The target is a SnoaL-like domain-containing protein.

Target sequence: MNTEQVARKVVELVRKQAWYEALDTLYDDNIVSVEAYSAGGGSPETRGKEGVRGKIDWWVNAMEVHSFKASEPFVAHDRFVVQYDADVTDKKSKERRKLSEVGVYTVKDGKIVREEFLPRVEA

Starting minibinder sequence: MDIAEKILEKIKEILKKYPDYELFFRRQKDVLAFVIRSKNDNRKVVLLAVEIKGKSFSYSILSSDEMLKIVKELKEMLEEILKQ

Here is the predicted structure of the unmutated complex.
């Protein structure tokens, strides 16, 4: 698959909330994943599919999702960008939040080798 | 105010002229990553990276004429602030 094909497949799967299928079929074994910000001052970087799977496990168990939207992908060279908007409730704290971020993905040999998430800047 | 905060504030000021665009920002040490994206058209995106210590920046656009205008303002601002 070329970069555009990977991008469209990512969007298709995440719109169905098929996180594990996207991880298993589209990600390189040595994926580098960077979160929007560093929680607790630790590194925001996660390496490898097992680490990313752990983040998916956390999301699926921690959040009640009221809505989730993924934009059409923007593709440029070996990268693509998707905007994500979610309305969630943290099940532990009961806090309801609107999350908005973009994912910037790098593709090599038909697989995602890097993903970075950037949060929206509030006024 | 450190230079990263100054750059972020200046980008926010520029974007006041472009209300259909949203700003996304992440900092990792001395690298600033920005995405500026149209609310209404997912093809209107600027990816911008600024290296503070290297005093350099790079960008990628998918483009429209409107994006070229925004990019011109960002370039002029960054060229000025990184000279300091």
């Amino acid at each position: 698959m070329n970069t555009e094909q990977v991008a469209r497949k990512v969007v298709e799967l995440v719109r169905k909330q098929a996180w594990y299928e996207a991880l298993d079929t589209l990600y390189d074994d040595n994926i580098v994943s960077v979160e929007a910000y560093s929680a607790g001052g630790g590194s925001p970087e996660t390496r490898g599919k097992e680490g990313v799977r752990g983040k998916i496990d956390w999301w699926v168990n921690a959040m009640e999702v009221h809505s989730f939207k993924a934009s059409e992908p923007f593709v440029a060279h070996d990268r693509f960008v998707v905007q994500y908007d979610a309305d969630v409730t943290d099940k532990k704290s009961k806090e309801r939040r609107k999350l908005s971020e973009v994912g910037v993905y790098t593709v090599k040999d038909g697989k995602i080798v890097r993903e970075e998430f950037l949060p929206r800047v509030e006024a | 105010m450190d230079i990263a905060e100054k750059i972020l504030e200046k980008i926010k000021e520029i974007l006041k002229k472009y209300p259909d665009y949203e700003l996304f920002f992440r900092r990792q040490k001395d690298v600033l990553a920005f995405v500026i994206r149209s609310k209404n058209d997912n093809r209107k995106v600027v990816l911008l990276a600024v290296e503070i210590k290297g005093k350099s920046f790079s960008y990628s656009i998918l483009s429209s004429d409107e994006m070229l205008k925004i990019v011109k303002e960002l370039k002029e601002m960054l060229e000025e602030i990184l000279k300091q």

All structures and changes in binding described here are computed predictions, not measurements.

The R37K variant of the binder is predicted to engage the target more strongly than the starting design does. On the binder's second strand, R37 hydrogen-bonds to target S71 and Q83. Lysine keeps the bond to Q83, gives up S71 and rests against target F74, while binder N42 trades its bond to the target's E72 backbone for contact with F74. The slimmer side chain may fit better beside this aromatic ring while still reaching its polar partner. This variant becomes the current lead.

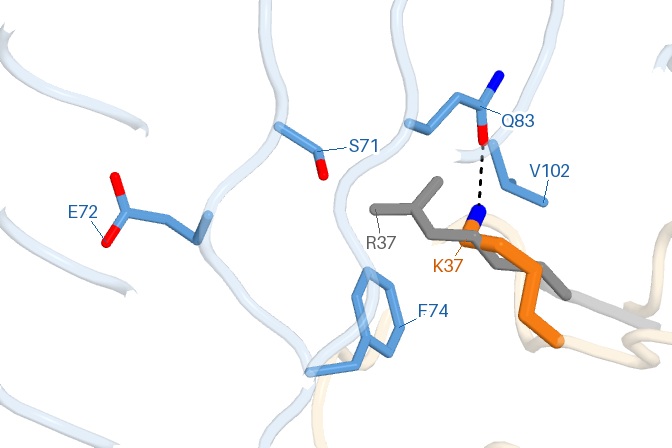
R37K is shown with target S71, E72, F74, Q83 and V102, with the old side chain gray, the new one orange and target residues blue. Each close-up shows one of several predicted models, with close polar atoms joined by dashes; a bond that most other predictions lack is treated as absent in the text.

What L23Y and L47W together do to predicted binding is weaken it. In the current lead, L23 on the first strand pairs its backbone with target V121, and L47 on the third strand lies against target R79. The variant cannot be placed reliably on the target, so its contacts are unknown. The larger rings may crowd the interface, but this pair cannot separate their effects. Both leucines stay.

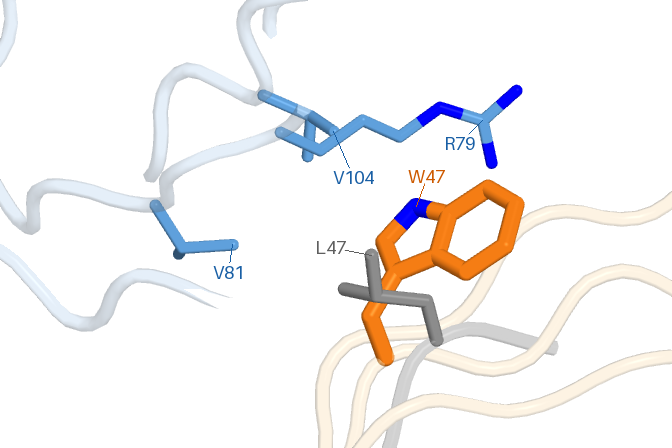
L47W is shown with target R79, V81 and V104.

Under F34M, the computed affinity of the binder hardly moves. F34, on the binder's second strand, only grazes target L118, and methionine does likewise. Binder F25 gains contact with target V121, to no evident benefit. A flexible hydrophobic side chain seems able to stand in for the ring, and the current lead is unchanged.

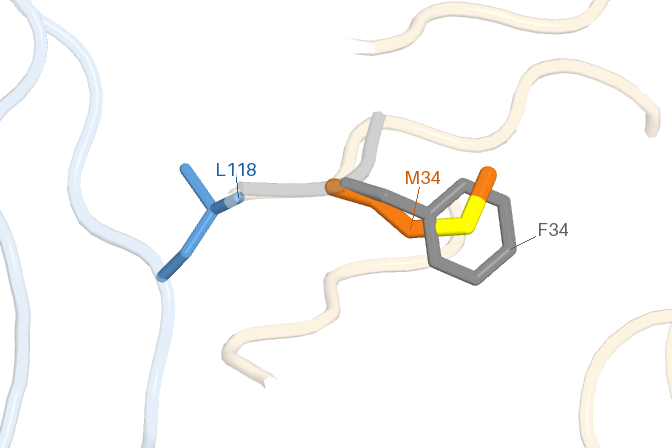
F34M is shown with target L118.

If the binder is given A33Y, it will likely bind the target about as well as before. Alanine at this second-strand position just brushes target L118, and the much larger tyrosine makes only glancing contact with target E116 and L118. Elsewhere, binder E22 settles against target R120 while binder R26 leaves target V34. There appears to be room for a ring but little for it to grip, and A33 stays.

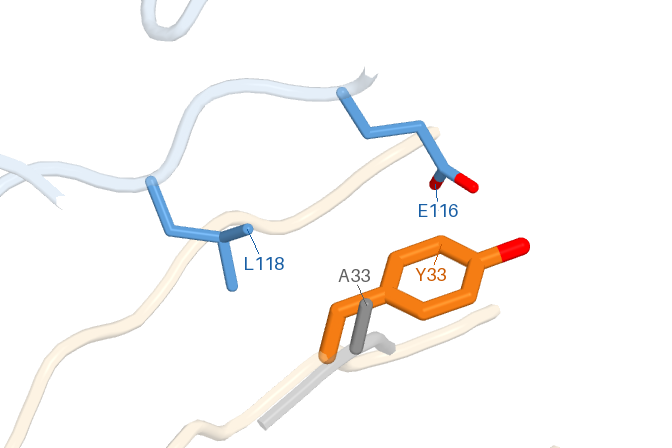
A33Y is shown with target E116 and L118.

The sequence containing F24L is predicted to bind the target far more loosely. From the binder's first strand, F24 nestles among target Q83, E101, V102, L118, P119 and R120. With leucine, no dependable bound arrangement emerges. Leucine is also hydrophobic, but it is smaller and lacks the flat face of a ring, so it probably cannot fill this site. The substitution is dropped.

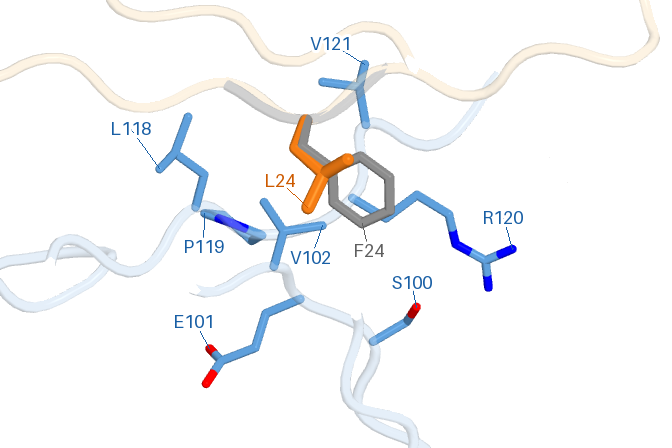
F24L is laid onto the earlier design's pose, with target S100, E101, V102, L118, P119, R120 and V121.

The F34D variant is expected to engage the target far less strongly than the current lead does. Binder F34 has only marginal contact with target L118, yet aspartate here leaves the binding geometry uncertain. Since methionine is tolerated, the position may need a large nonpolar group to support the binder's own fold. Aspartate is costly to bury and is a poor strand former. F34 is kept.

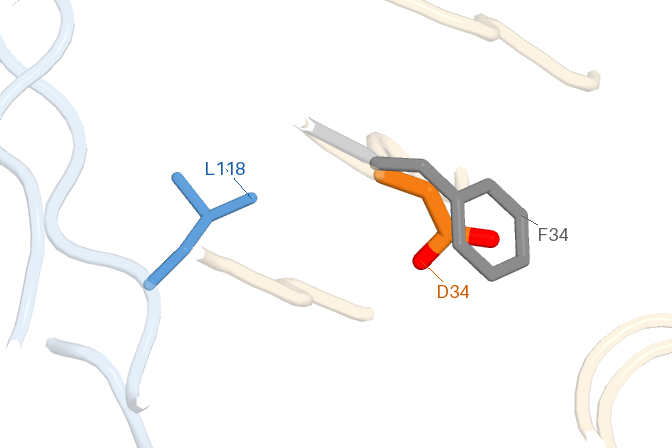
F34D is laid onto the earlier design's pose, with target L118.

What Q28N and L62M together do to modelled binding is leave it much as it is. On the binder's first strand, shortening Q28 to asparagine loosens its contact with target P44. On the fourth strand, L62 touches target V75 and A76, whereas methionine meets target F74, which binder N42 now leaves. These shifts may offset each other or may each matter little. Neither substitution is carried forward.

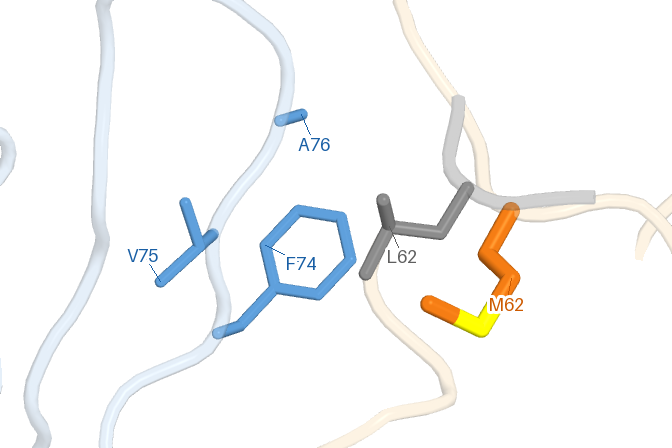
L62M is shown with target F74, V75 and A76.

Under A49K, the predicted affinity of the binder moves upward. Neither alanine nor lysine at this third-strand position holds a consistent contact with the target, so the contacts do not explain the gain. A longer-range charge effect or a steadier strand is possible, but both are conjecture. A49K joins R37K in the current lead.

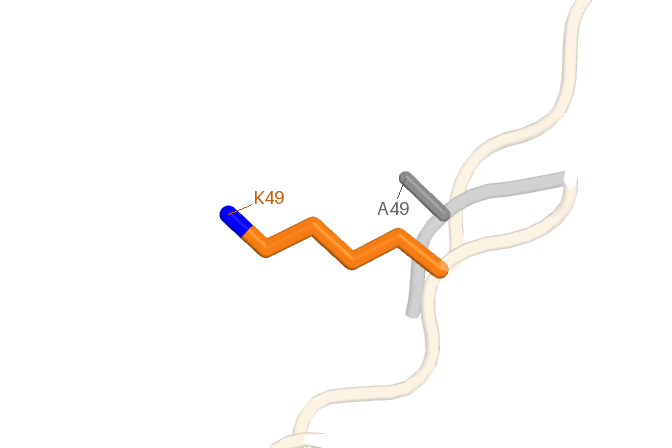
A49K is shown with no target residue near enough to be drawn.

If the binder is given R26G, it will likely bind the target worse. R26, on the binder's first strand, lies along target V34, A36 and L118 and forms a salt bridge with target E116. Glycine retains only faint contact with A36 and L118, and binder L47 parts from target R79. A new backbone hydrogen bond between binder R27 and target A36 apparently cannot make up for the missing side chain, so R26 stays.

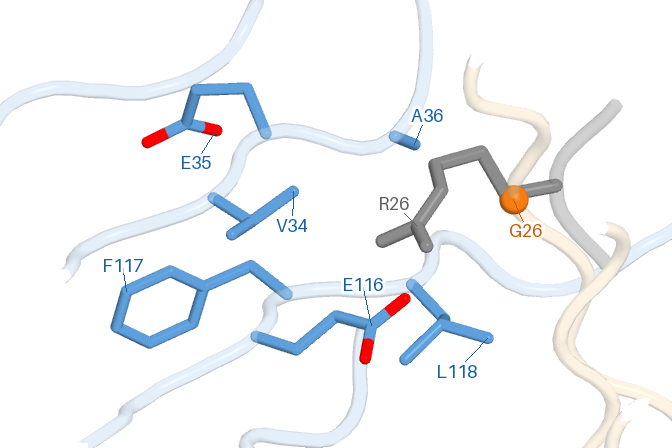
R26G is shown with target V34, E35, A36, E116, F117 and L118.

The sequence containing R26Y is computed to bind the target far more loosely. No trustworthy placement of the variant is available to compare with the arginine's nonpolar contacts and its salt bridge to target E116. Taken with the glycine result, this suggests that bulk alone is not enough, and that the site suits a long, flexible, positive side chain. The current lead stands.

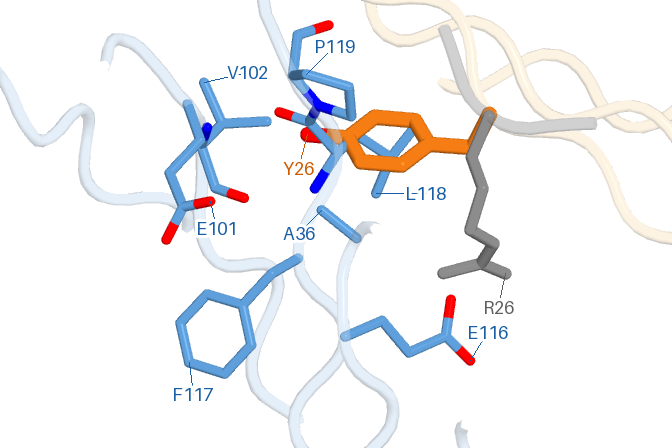
R26Y is laid onto the earlier design's pose, with target A36, E101, V102, E116, F117, L118 and P119.

The E22T variant is predicted to engage the target about as strongly as the current lead does. E22, on the binder's first strand, forms a salt bridge with target R120, whereas threonine simply leans on that residue. Binder K39 also ends up near the like charge of R120, and binder L47 loses target R79. The salt bridge seems dispensable, as is common for charge pairs exposed to water. E22T is not adopted.

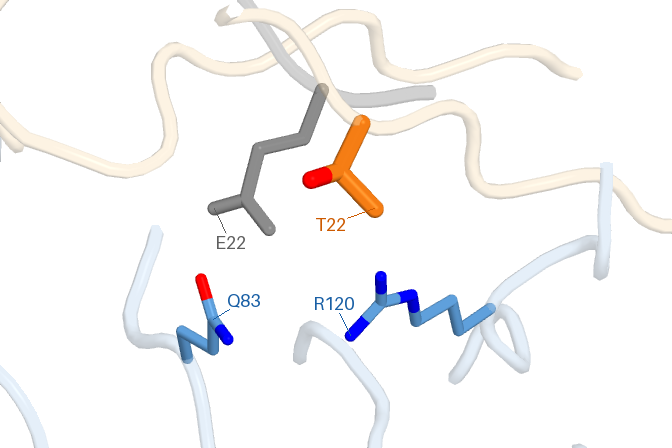
E22T is shown with target Q83 and R120.

What V45Y does to computed binding is leave it essentially as is. On the binder's third strand, V45 touches target F74. Tyrosine keeps that contact, extends to target A76 and V81 and hydrogen-bonds to the A76 backbone, while binder L47 loses target R79. A wider footprint need not help, perhaps because accommodating the ring costs as much as it returns. V45 remains.

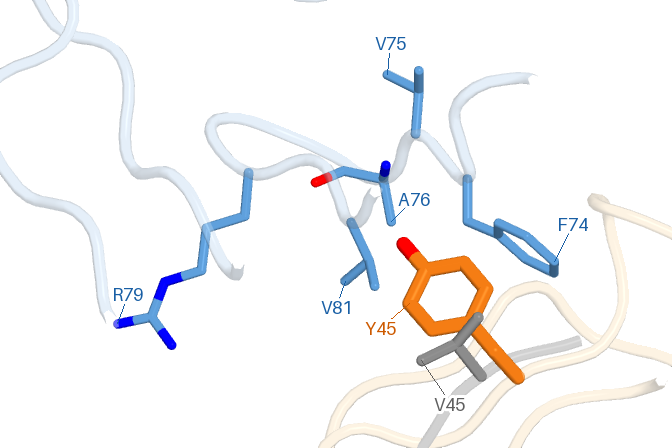
V45Y is shown with target F74, V75, A76, R79 and V81.

Under F24L, now made in a lead that carries A49K, the predicted affinity moves sharply downward. As before, the phenylalanine's broad contact around target V102 and L118 gives way to a complex that cannot be modelled with confidence. The same result in both backgrounds supports the inference that this site depends on the ring's size and shape. F24 is retained.

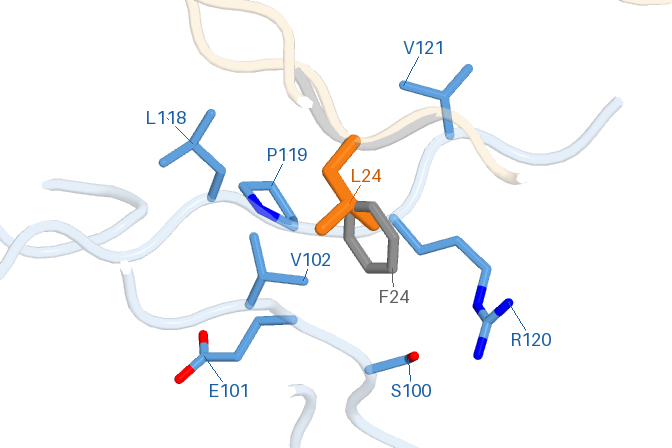
F24L is laid onto the earlier design's pose, with target S100, E101, V102, L118, P119, R120 and V121.

If the binder is given L23Y alone, it will likely bind the target much worse. Tyrosine still touches target V121, but the backbone hydrogen bond that L23 makes with it disappears. Binder K37 also stops resting against target Q83, and binder L47 against target R79. The bulkier ring may push the first strand out of alignment, which could also have contributed to the earlier result with L47W. Leucine stays.

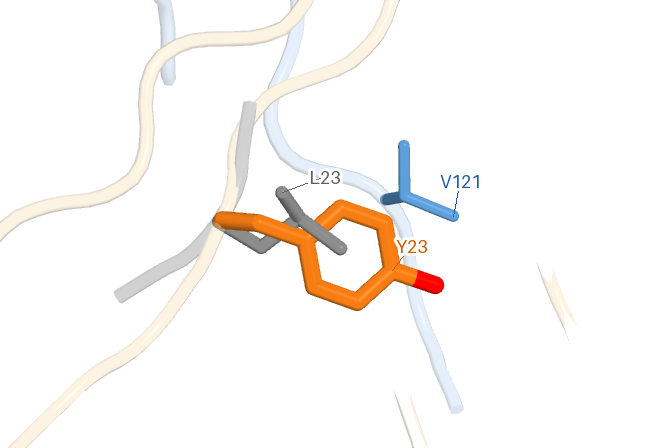
L23Y is shown with target V121.

The sequence containing E22I is expected to bind the target with roughly unchanged tightness. Isoleucine replaces the salt bridge to target R120 with simple side-chain contact. Binder R26 slips off target A36, and binder K37 and N42 off target F74. Like threonine, isoleucine is branched near the backbone and suits a strand, which may compensate for the lost charge pair. The current lead keeps E22.

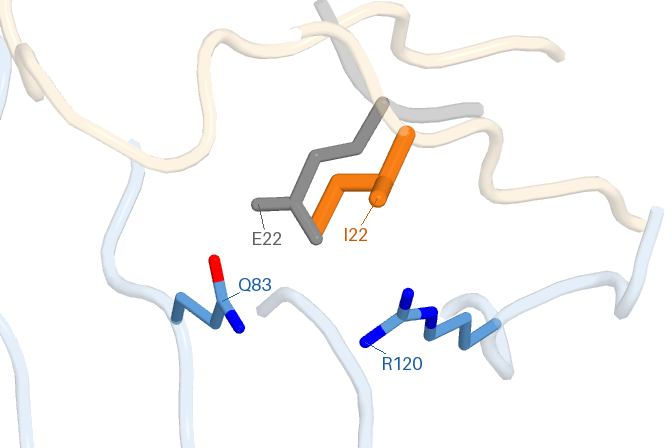
E22I is shown with target Q83 and R120.

The F34Y variant is modelled as engaging the target about as strongly as the current lead does. Tyrosine skims target L118 just as phenylalanine does. With methionine and tyrosine accepted and aspartate strongly disfavored, binder position 34 appears to need a large, mostly nonpolar side chain more than any particular target contact. The substitution is not taken up.

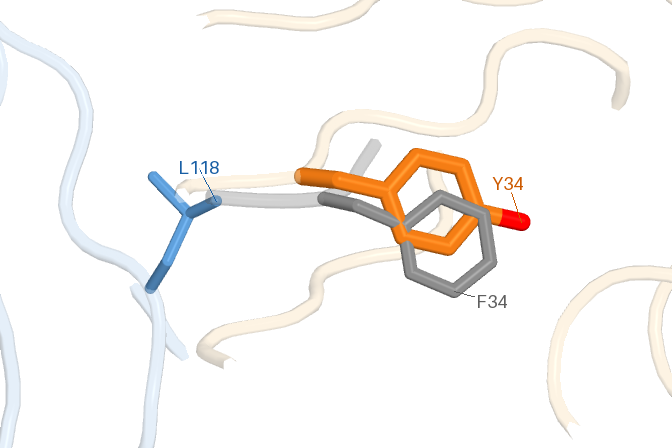
F34Y is shown with target L118.

What R26V does to predicted binding is weaken it. Valine preserves contact with target A36 and L118, but loses target V34 and the salt bridge to target E116. Binder K49 now pairs with E116 instead, and binder L47 leaves target R79. Since the substitute bridge does not rescue the variant, arginine's reach probably matters along with its charge. R26 stays in the current lead.

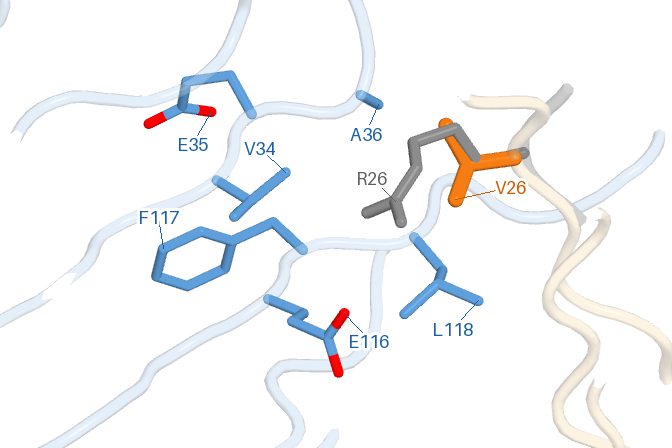
R26V is shown with target V34, E35, A36, E116, F117 and L118.

Under S63A, the computed affinity of the binder moves sharply upward. S63, on the binder's fourth strand, has no lasting target contact, and alanine only brushes target F74. Farther away, K12 and L15 on the binder's first helix meet target A123, and binder E22 settles against target R120. Binder R26 loses target A36, and binder K37 and N42 lose F74. Removing a hydroxyl near a hydrophobic patch may let the binder seat differently, though the local contact alone cannot explain so large a gain. S63A enters the current lead.

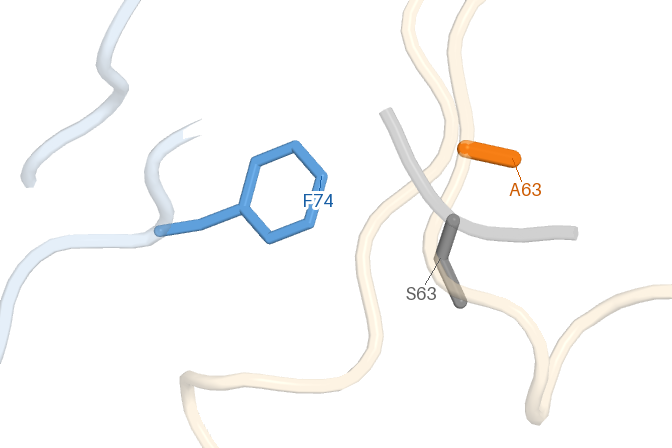
S63A is shown with target F74.

If the binder is given N42D and R43N together, it will likely bind the target better. Both positions lie in a binder loop. N42 only skirts target S71, E72 and F74, whereas aspartate sits against S71 and E72 and hydrogen-bonds to the E72 backbone. Binder position 43 stays peripheral, grazing target F74 as arginine and both P73 and F74 as asparagine. A closer fit of the loop may be responsible, but neither substitution can be credited alone. Both are carried forward.

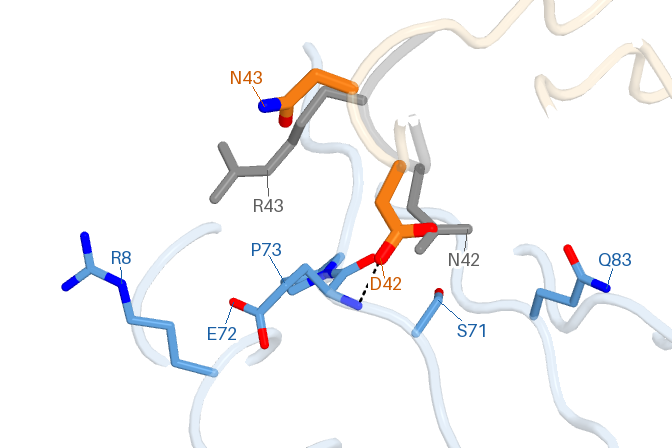
N42D and R43N are shown with target R8, S71, E72, P73 and Q83.

The best design overall combines R37K, N42D, R43N, A49K and S63A. It is predicted to bind far better than the starting design, and its interface is modelled with confidence.

Final sequence: MDIAEKILEKIKEILKKYPDYELFFRRQKDVLAFVIKSKNDDNKVVLLKVEIKGKSFSYSILASDEMLKIVKELKEMLEEILKQ

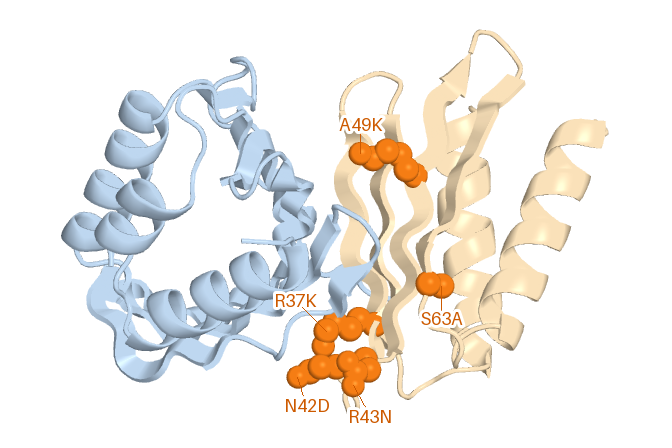
The whole final complex is shown with the target pale blue, the binder pale orange and the side chains that differ from the start as orange spheres.

For this target, the predictions favor a binder anchored by its first strand, with the backbones of binder L23 and F25 hydrogen-bonded to target V121 and P119. Along that strand they favor leucine at 23, a phenylalanine ring at 24 for the site around target V102 and L118, and arginine at 26. That arginine lies against target V34 and L118 in the final complex without its earlier salt bridge, so its long, flexible shape may count as much as its charge.

Around this anchor, the predictions favor lysine at binder position 37, bonded to target Q83, a small nonpolar alanine at 63 near target F74, and the binder's D42 and N43 as a pair beside target S71 to F74. They also favor lysine at binder position 49, although its contacts do not say why and it ends up near the like charge of target R79. Binder position 34 accepts the large, mostly nonpolar side chains tried, while the substitutions at 22, 33 and 45, and the pair at 28 and 62, make little difference.

The changes that the predictions argue against in the binder are tyrosine at 23, leucine in place of the ring at 24, glycine, valine or especially tyrosine at 26, and aspartate at 34.